# Designing a nanobody against the phosphatase TM_1254

The target is the phosphorylated carbohydrates phosphatase TM_1254 from Blautia: MIRGAIFDMDGTLLDSMGYWRHLAEQYLAEKGIQAEEGLNDTLLRMTVHQGAIYIKETYQIQESPEAIMEGIGKLMSENYSLRVQPKKGVVPFLKMLHHNHIQMCVATATDEYLAKEALKRTGIWKYFKGIYTCAGVGYDKSTPHIYEAALTYLDLAKEEVLVFEDAIHAARTARDAGFKVVGVYDAWEPETVKLQAMVYRYTKDFSEMEALIQ

The starting binder is a nanobody, numbered sequentially along its chain: QVQLVETGGGLVQAGGSLRLSCVASGGVNDIDRMGWFRQAPGKERDFVAGIEWYTGTTYYQDSVKGRFTISRDNAKNTVYLQMNSLKPEDTAVYYCKATFVNLATGSVLDDVWGRGTLVTVSS

The predicted pose of the binder on its target:
């Protein structure tokens, strides 16, 4: 019997992945600058500081790399606090889980402050007993530490808990650690077919989710 | 390539204090987070405390909140762990970690570990 759920946030609860993929373009557009085609792909191999230097030099921005980093960070914070919306069917699904006494936590790679801001603004924070972040547990989702921390907090058996994930690498980590994983469609996950094949259950959205908790 | 060297470990009585240091060298401007982890004999390596390199935001495992403080000295590229009110269960090898984050995704690109420093807390 399922009694708990651990939710990834970005691409699972929130439709936020497009904001990340277009963050640099958004920053440049606010400066009146049209980003070159392929900028996001170029930045996929750069740290925040390296990317800020690249942007400064490529677009001849007069601000320091540190100011660019700060501006981009502020913009992403604004995207969470003002713009990002729940994925289709998330709100009714969380209400249903709440009514069925399913205990819920968030496990996210996103900073706690940003995550809480988005979850509160969208009205879904109230459904979660806690939030675990990769920064807060000290490990990214290439290891199961964040899911195990959430499980310990829920104080349930692993077999009583579902993990919801949209990213194949994170879903694989949770599955290999013995969790029942529900894969969630997100447009920015390129390996949707492999994800669907490897998880306990798969869904395109949360509209038909009563069967998942059975 | 970033390199991390921990110092400041040693033997201390319960209730005492120690300050650990982690000096970063190499491409230090690319670091996004620094953290301390510890590994007691026969146990997995556990998170202790972390700090965002540029914002200074700090994170602590519940068992050390109020007793441990992480801080950064930008001029020395050094992260400190001030450990107060030490308990025998704090005995472990303490490791420093640097984390590199991707601008476009917010995800971890890479981690670098120090070699560790031993802290022994006697009763």
């Amino acid at each position: 019997m399922i009694r708990g759920a651990i939710f990834d946030m970005d691409g699972t609860l929130l439709d936020s992945m497009g904001y990340w993929r277009h963050l640099a373009e958004q920053y440049l557009a606010e400066k009146g600058i049209q980003a070159e085609e392929g900028l996001n792909d170029t930045l996929l191999r750069m740290t925040v500081h390296q990317g800020a230097i690249y942007i400064k030099e490529t677009y001849q921005i007069q601000e320091s790399p540190e100011a660019i980093m700060e501006g981009i960070g502020k913009l992403m914070s604004e995207n969470y606090s003002l713009r990002v919306q729940p994925k289709k069917g998330v709100v009714p699904f969380l209400k249903m889980l709440h009514h069925n006494h399913i205990q819920m936590c968030v496990a996210t790679a996103t900073d706690e402050y940003l995550a809480k801001e988005a979850l509160k603004r969208t009205g879904i924070w109230k459904y979660f007993k806690g939030i675990y972040t990769c920064a807060g547990v000290g490990y990214d989702k290439s290891t199961p530490h964040i899911y195990e921390a959430a499980l310990t907090y829920l104080d349930l058996a692993k077999e009583e808990v579902l993990v919801f994930e949209d990213a194949i690498h994170a879903a694989r980590t949770a599955r290999d650690a013995g969790f029942k994983v529900v894969g969630v469609y997100d447009a920015w996950e390129p390996e949707t077919v492999k994800l669907q094949a490897m998880v306990y259950r798969y869904t395109k959205d949360f509209s038909e989710m009563e069967a998942l908790i059975q | 390539q970033v390199q991390l060297v921990e110092t400041g470990g040693g033997l201390v009585q319960a209730g005492g204090s120690l300050r650990l240091s982690c000096v970063a060298s190499g491409g230090v401007n690319d670091i996004d987070r620094m953290g301390w982890f510890r590994q007691a004999p026969g146990k997995e390596r556990d998170f202790v405390a972390g700090i965002e390199w540029y914002t200074g935001t700090t994170y602590y495992q519940d068992s050390v909140k109020g007793r441990f403080t992480i801080s950064r000295d930008n001029a020395k590229n050094t992260v400190y762990l001030q450990m107060n009110s030490l308990k025998p269960e704090d005995t472990a090898v303490y490791y420093c970690k640097a984390t590199f984050v991707n601008l476009a995704t917010g995800s971890v690109l890479d981690d670098v570990w120090g070699r560790g420093t031993l802290v022994t807390v006697s009763s």

All structures and binding changes here are computed predictions, not measurements.

## CDR2 and the CDR3 loop

True or false: E52→R, in the binder's CDR2, strengthens binding to the target.

Prediction: true, binding improves. The glutamate sits close to the target's D111, placing two negative charges together. Arginine turns that pairing into a salt bridge, the likely source of the gain. The binder's D30 also picks up a hydrogen bond to the target's T47. R52 is carried forward.

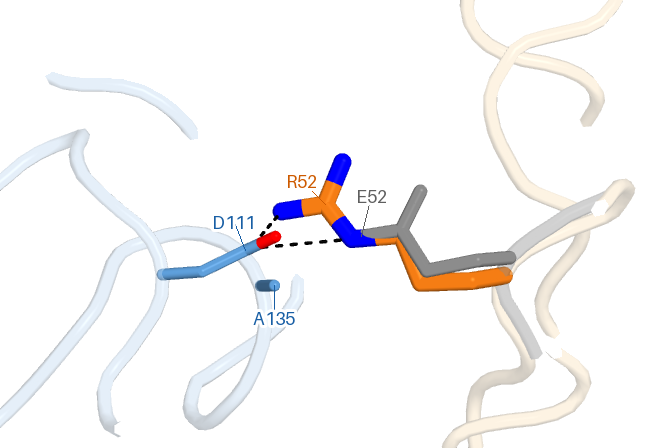
E52→R beside the target's D111 and A135, with the old side chain gray, the new one orange and the target's residues blue. Only one of the repeated predictions is pictured each time, with dashes for its possible hydrogen bonds; the description keeps to bonds found in a majority of the models.

Could Y59→P in CDR2, together with N102→I in CDR3, boost the binder's affinity?

Prediction: no, it likely reduces binding sharply. The tyrosine lies against the target's A135 and G136, whereas proline only grazes A135. Isoleucine still touches the target's L44, but its nonpolar side chain cannot replace asparagine's hydrogen bonds to the backbone of L43, L44 and M46. Either change could be responsible, and neither is kept.

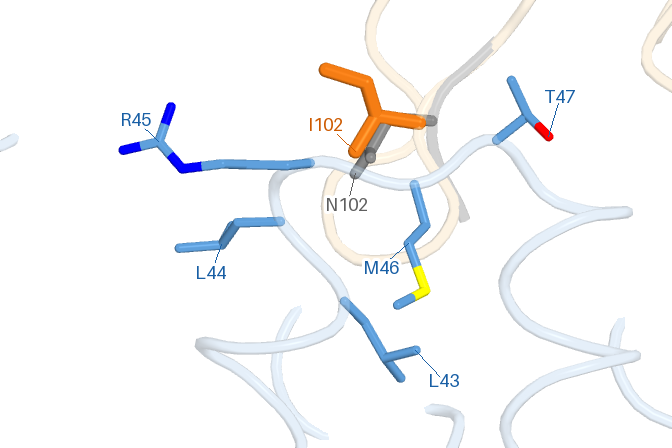
N102→I beside the target's L43 through T47.

Is the A104→N variant, in CDR3, worse at binding than the best design so far?

Prediction: no, it is about equivalent. Alanine rests on the target's L43 and L44. Asparagine keeps the L43 contact and trades the other for a hydrogen bond to the backbone of the target's N40. The gain and loss may cancel, and A104 stays.

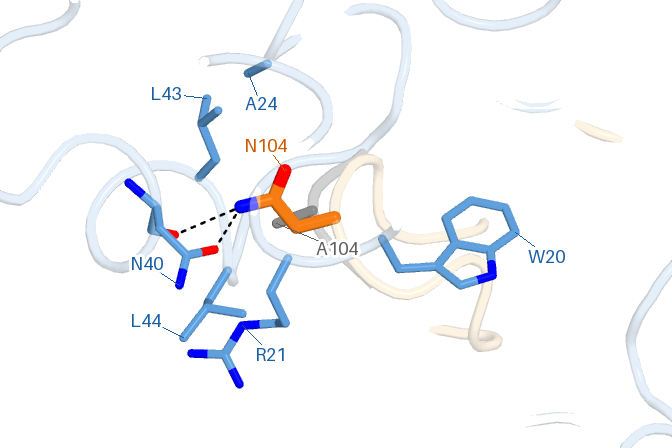
A104→N near the target's N40, L43 and L44.

## CDR1 and CDR3 around the target's T47

True or false: D30→N, in CDR1, strengthens binding.

Prediction: false; binding gets much weaker. The aspartate nestles against the target's T47 and Q50 and hydrogen-bonds to both. Asparagine is nearly the same shape but neutral, and with it the binder can no longer be placed reliably on the target. This suggests that the charged carboxylate, a strong hydrogen-bond acceptor, matters here.

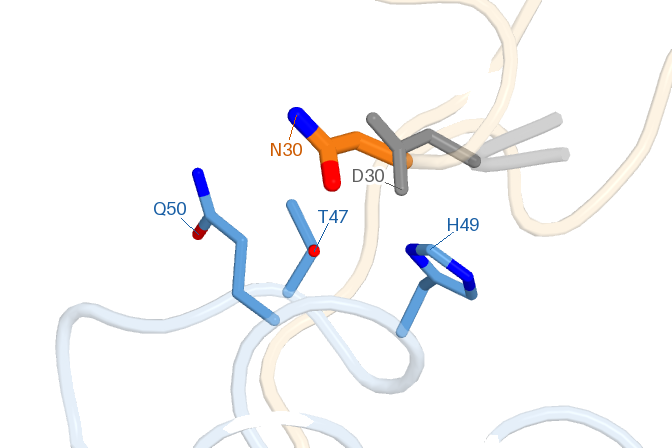
D30→N with the target's T47, H49 and Q50.

Could F100→I and L109→V, both in CDR3, tighten binding?

Prediction: no, together they likely weaken it greatly. Both original side chains touch the target's T47. I100 still does, but the shorter V109 has no lasting contact. The binder's L103 also loses its backbone hydrogen bond to the target's M46, and the binder's A104 leaves the target's L44. The loop may sit less snugly, though the two changes cannot be judged separately.

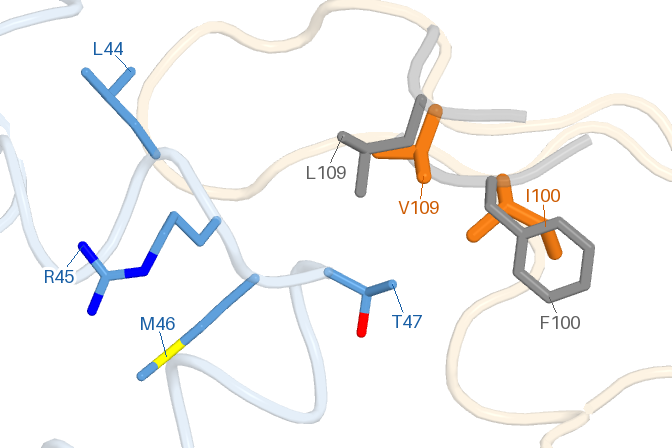
F100→I and L109→V beside the target's L44 through T47.

Does the D30→Q variant bind less well than the best design so far?

Prediction: yes, it is far worse. Glutamine still lies against the target's T47 and Q50 and hydrogen-bonds to Q50, but the bond to T47 is gone. A longer, neutral amide seems a poor substitute for a short carboxylate that engages both residues.

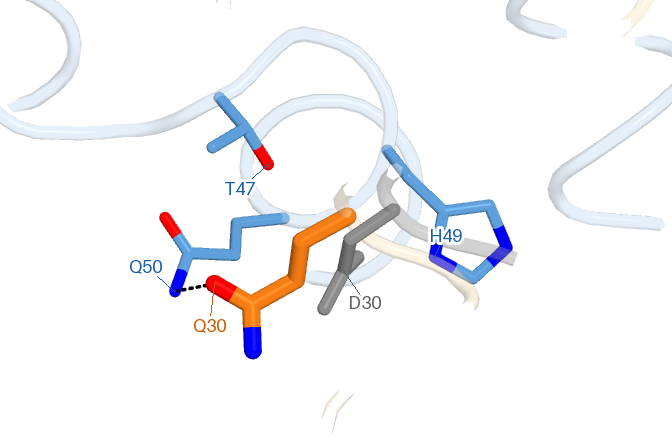
D30→Q with the target's T47, H49 and Q50.

True or false: N29→F in CDR1, combined with F100→S in CDR3, improves binding.

Prediction: false; binding gets weaker. Phenylalanine at 29 rests on the target's H49, as asparagine does. At 100, the small serine hardly reaches the target's T47, which the aromatic ring contacts. That lost packing is a plausible cause, but the changes come as a pair, and both are dropped.

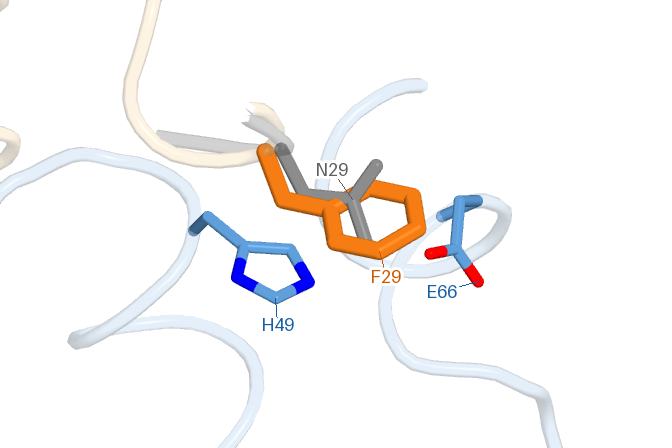
N29→F near the target's H49 and E66.

Could D30→L raise the binder's affinity?

Prediction: no, it likely lowers it steeply. Leucine branches like aspartate, but its side chain cannot hydrogen-bond to the target's T47 or Q50, and no dependable binding arrangement emerges. With asparagine, glutamine and leucine all faring poorly, the position appears to need aspartate's charge, perhaps along with its short reach.

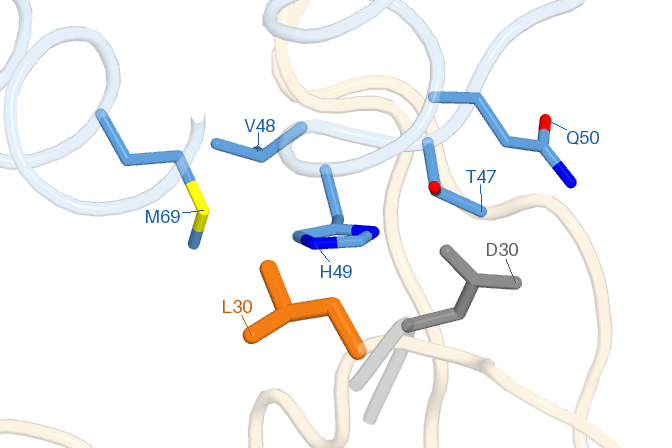
D30→L, laid onto the earlier design's pose, near the target's T47, H49 and Q50.

## CDR3 against the target's L43 to V48

Is the L109→A variant a poorer binder than the best design so far?

Prediction: yes, it is worse. Leucine reaches the target's T47, while alanine, like valine earlier, makes no consistent contact. Because this change stands alone, it gives clearer evidence that the position benefits from a nonpolar side chain long enough to span the gap.

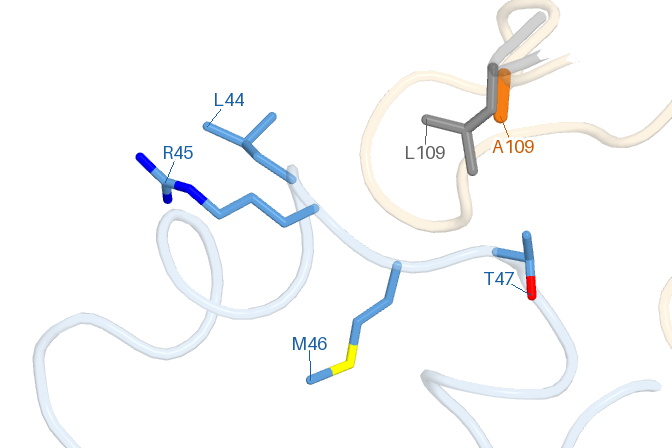
L109→A beside the target's L44 through T47.

True or false: L103→Y, in CDR3, strengthens binding.

Prediction: false; binding gets much weaker. Leucine fits among the target's L43, V48, G51 and I72, and its backbone hydrogen-bonds to that of M46. Tyrosine keeps all of this and also reaches the target's I55. Its neighbours shift, however: the binder's N102 loses its bonds to the target's L43 and M46, and the binder's A104 loses touch with L43. The bulky, polar-tipped ring probably suits this hydrophobic pocket poorly and displaces the loop.

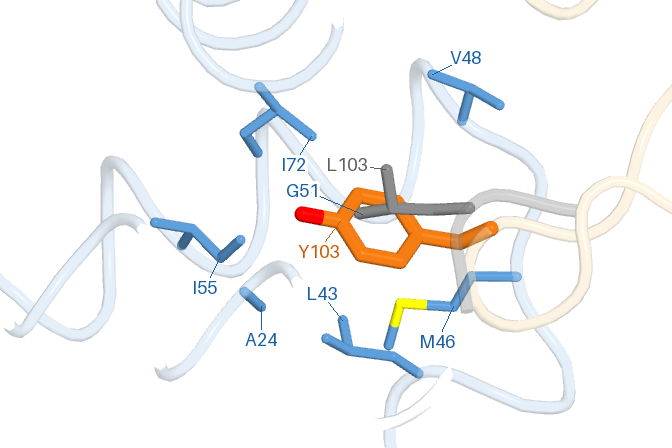
L103→Y among the target's L43, M46, V48, G51, I55 and I72.

Could N102→S boost the binder's affinity?

Prediction: yes, it likely boosts binding. Asparagine hydrogen-bonds to the backbone of the target's L43, L44 and M46, while serine bonds only to that of L44. The binder's L109 gains contact with the target's R45. Losing hydrogen bonds does not explain an improvement, but a smaller polar residue may let the loop settle more comfortably. S102 joins R52 in the best design so far.

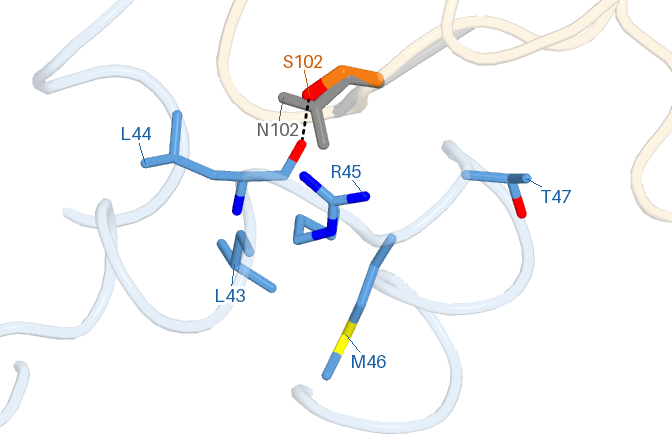
N102→S beside the target's L43 through T47.

## Around the target's A135, V48 and H49

Is the variant with R33→Y in CDR1 and V101→N in CDR3 worse at binding than the best design so far?

Prediction: no, it is better. The arginine only brushes the target's A135, whereas tyrosine lies against it and hydrogen-bonds to its backbone. Position 101 keeps its backbone-to-backbone bond with the target's V48. Elsewhere, the binder's F100 leaves the target's T47, and the binder's own D111 is no longer close to the like-charged D140 of the target. The tyrosine's contacts are an appealing explanation, but neither change is tested alone. Both are carried forward.

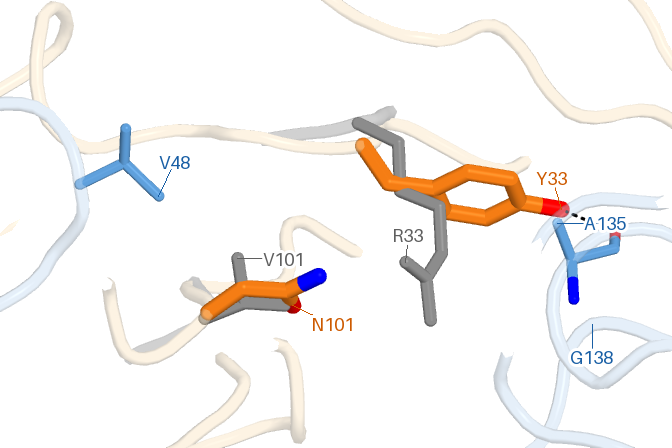
R33→Y and V101→N with the target's V48, A135 and G138.

True or false: N29→Y strengthens binding.

Prediction: false; binding is essentially unchanged. Tyrosine leans on the target's H49 just as asparagine does. The larger ring finds no new partner, which may be why it adds nothing, and N29 stays.

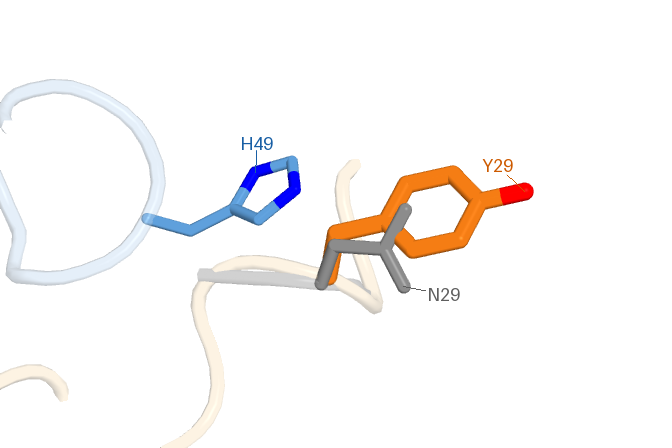
N29→Y beside the target's H49.

Could N29→T, paired with K97→A in CDR3, tighten binding?

Prediction: no, it likely reduces binding drastically. In the best design so far, N29 touches the target's H49 and K97 hydrogen-bonds to the backbone of the target's G138. The variant's placement is too uncertain for its contacts to be read. Alanine's side chain cannot make lysine's bond, and position 29 tolerates tyrosine, so K97→A is the stronger suspect, though unproven.

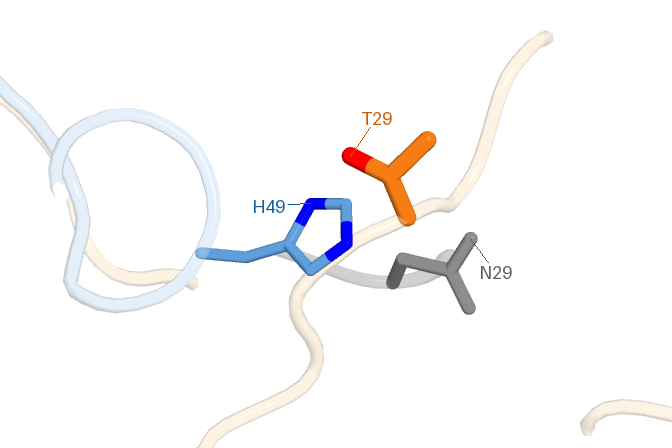
N29→T, laid onto the earlier design's pose, beside the target's H49.

## CDR2 and CDR1 at the target's D111, H49 and V48

Does the R52→G variant bind less well than the best design so far?

Prediction: yes, it is far worse. Glycine gives up the salt bridge to the target's D111 and holds no contact in its place. The binder's D30 gains a hydrogen bond to the target's H49, and the binder's F100 returns to the target's T47, without making up the loss. Glycine introduces no repulsion, so arginine's benefit probably goes beyond removing the original negative charge, although glycine may also loosen the loop.

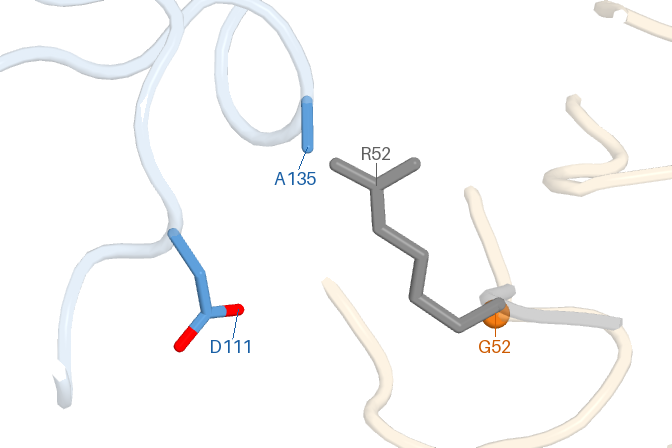
R52→G near the target's D111 and A135.

True or false: N29→S improves binding.

Prediction: false; binding stays about the same. Serine keeps the contact with the target's H49. Since small serine, asparagine and large tyrosine perform alike, this contact seems to demand little of the side chain. N29 is retained.

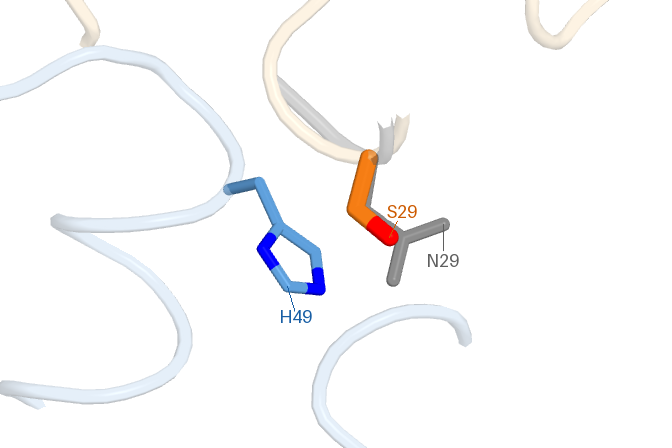
N29→S beside the target's H49.

Could D32→Y, in CDR1, boost the binder's affinity?

Prediction: no, it likely reduces binding. Aspartate scarcely meets the target's V48, while tyrosine settles against it. Added nonpolar contact would ordinarily help, so the contacts do not explain the loss. D32 stays.

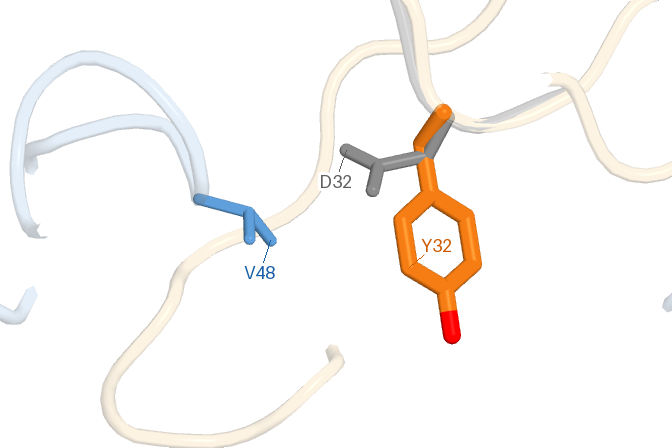
D32→Y beside the target's V48.

## What this target wants from a binder

The best design overall carries R33→Y, E52→R, V101→N and N102→S. It is predicted to bind far better than the starting nanobody, with a confidently modelled interface.

Its sequence is: QVQLVETGGGLVQAGGSLRLSCVASGGVNDIDYMGWFRQAPGKERDFVAGIRWYTGTTYYQDSVKGRFTISRDNAKNTVYLQMNSLKPEDTAVYYCKATFNSLATGSVLDDVWGRGTLVTVSS

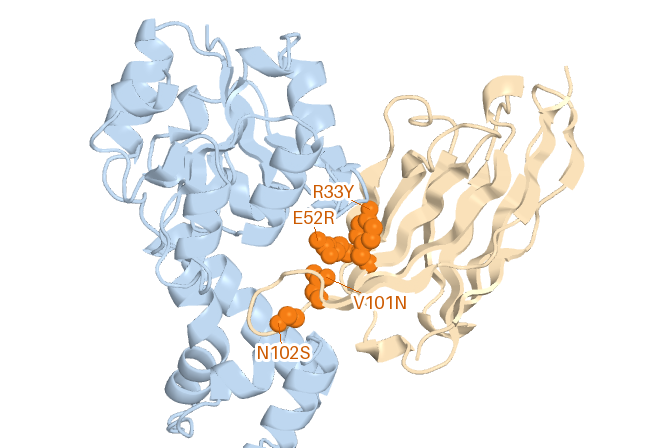
The whole final complex, with the target pale blue, the binder pale orange and the side chains that differ from the start as orange spheres.

The predictions favor two charged anchors on the binder: aspartate at 30, hydrogen-bonding to the target's T47 and Q50, and arginine at 52, forming a salt bridge with the target's D111.

In CDR3, they favor leucine at 103 for the target's pocket of L43, V48, G51 and I72, and leucine at 109 to reach the target's R45, M46 and T47. A small polar serine at 102 suits the backbone of the target's L44. Y33 and N101 are favored as a pair, with the tyrosine engaging the target's A135.

The binder's Y59 and K97 are prudent to keep, though each is changed only alongside another residue. Its framework residues F37, R45 and F47 meet the target's G136 to Y139 and are untested. Position 29 accepts serine or tyrosine, and position 104 accepts asparagine, with no predicted gain.

The predictions argue against a neutral residue at the binder's position 30, glutamate or glycine at 52, a shortened side chain at 109, and tyrosine at 103 or 32. On this surface, matched charge and a comfortable fit appear to matter more than simply adding contacts.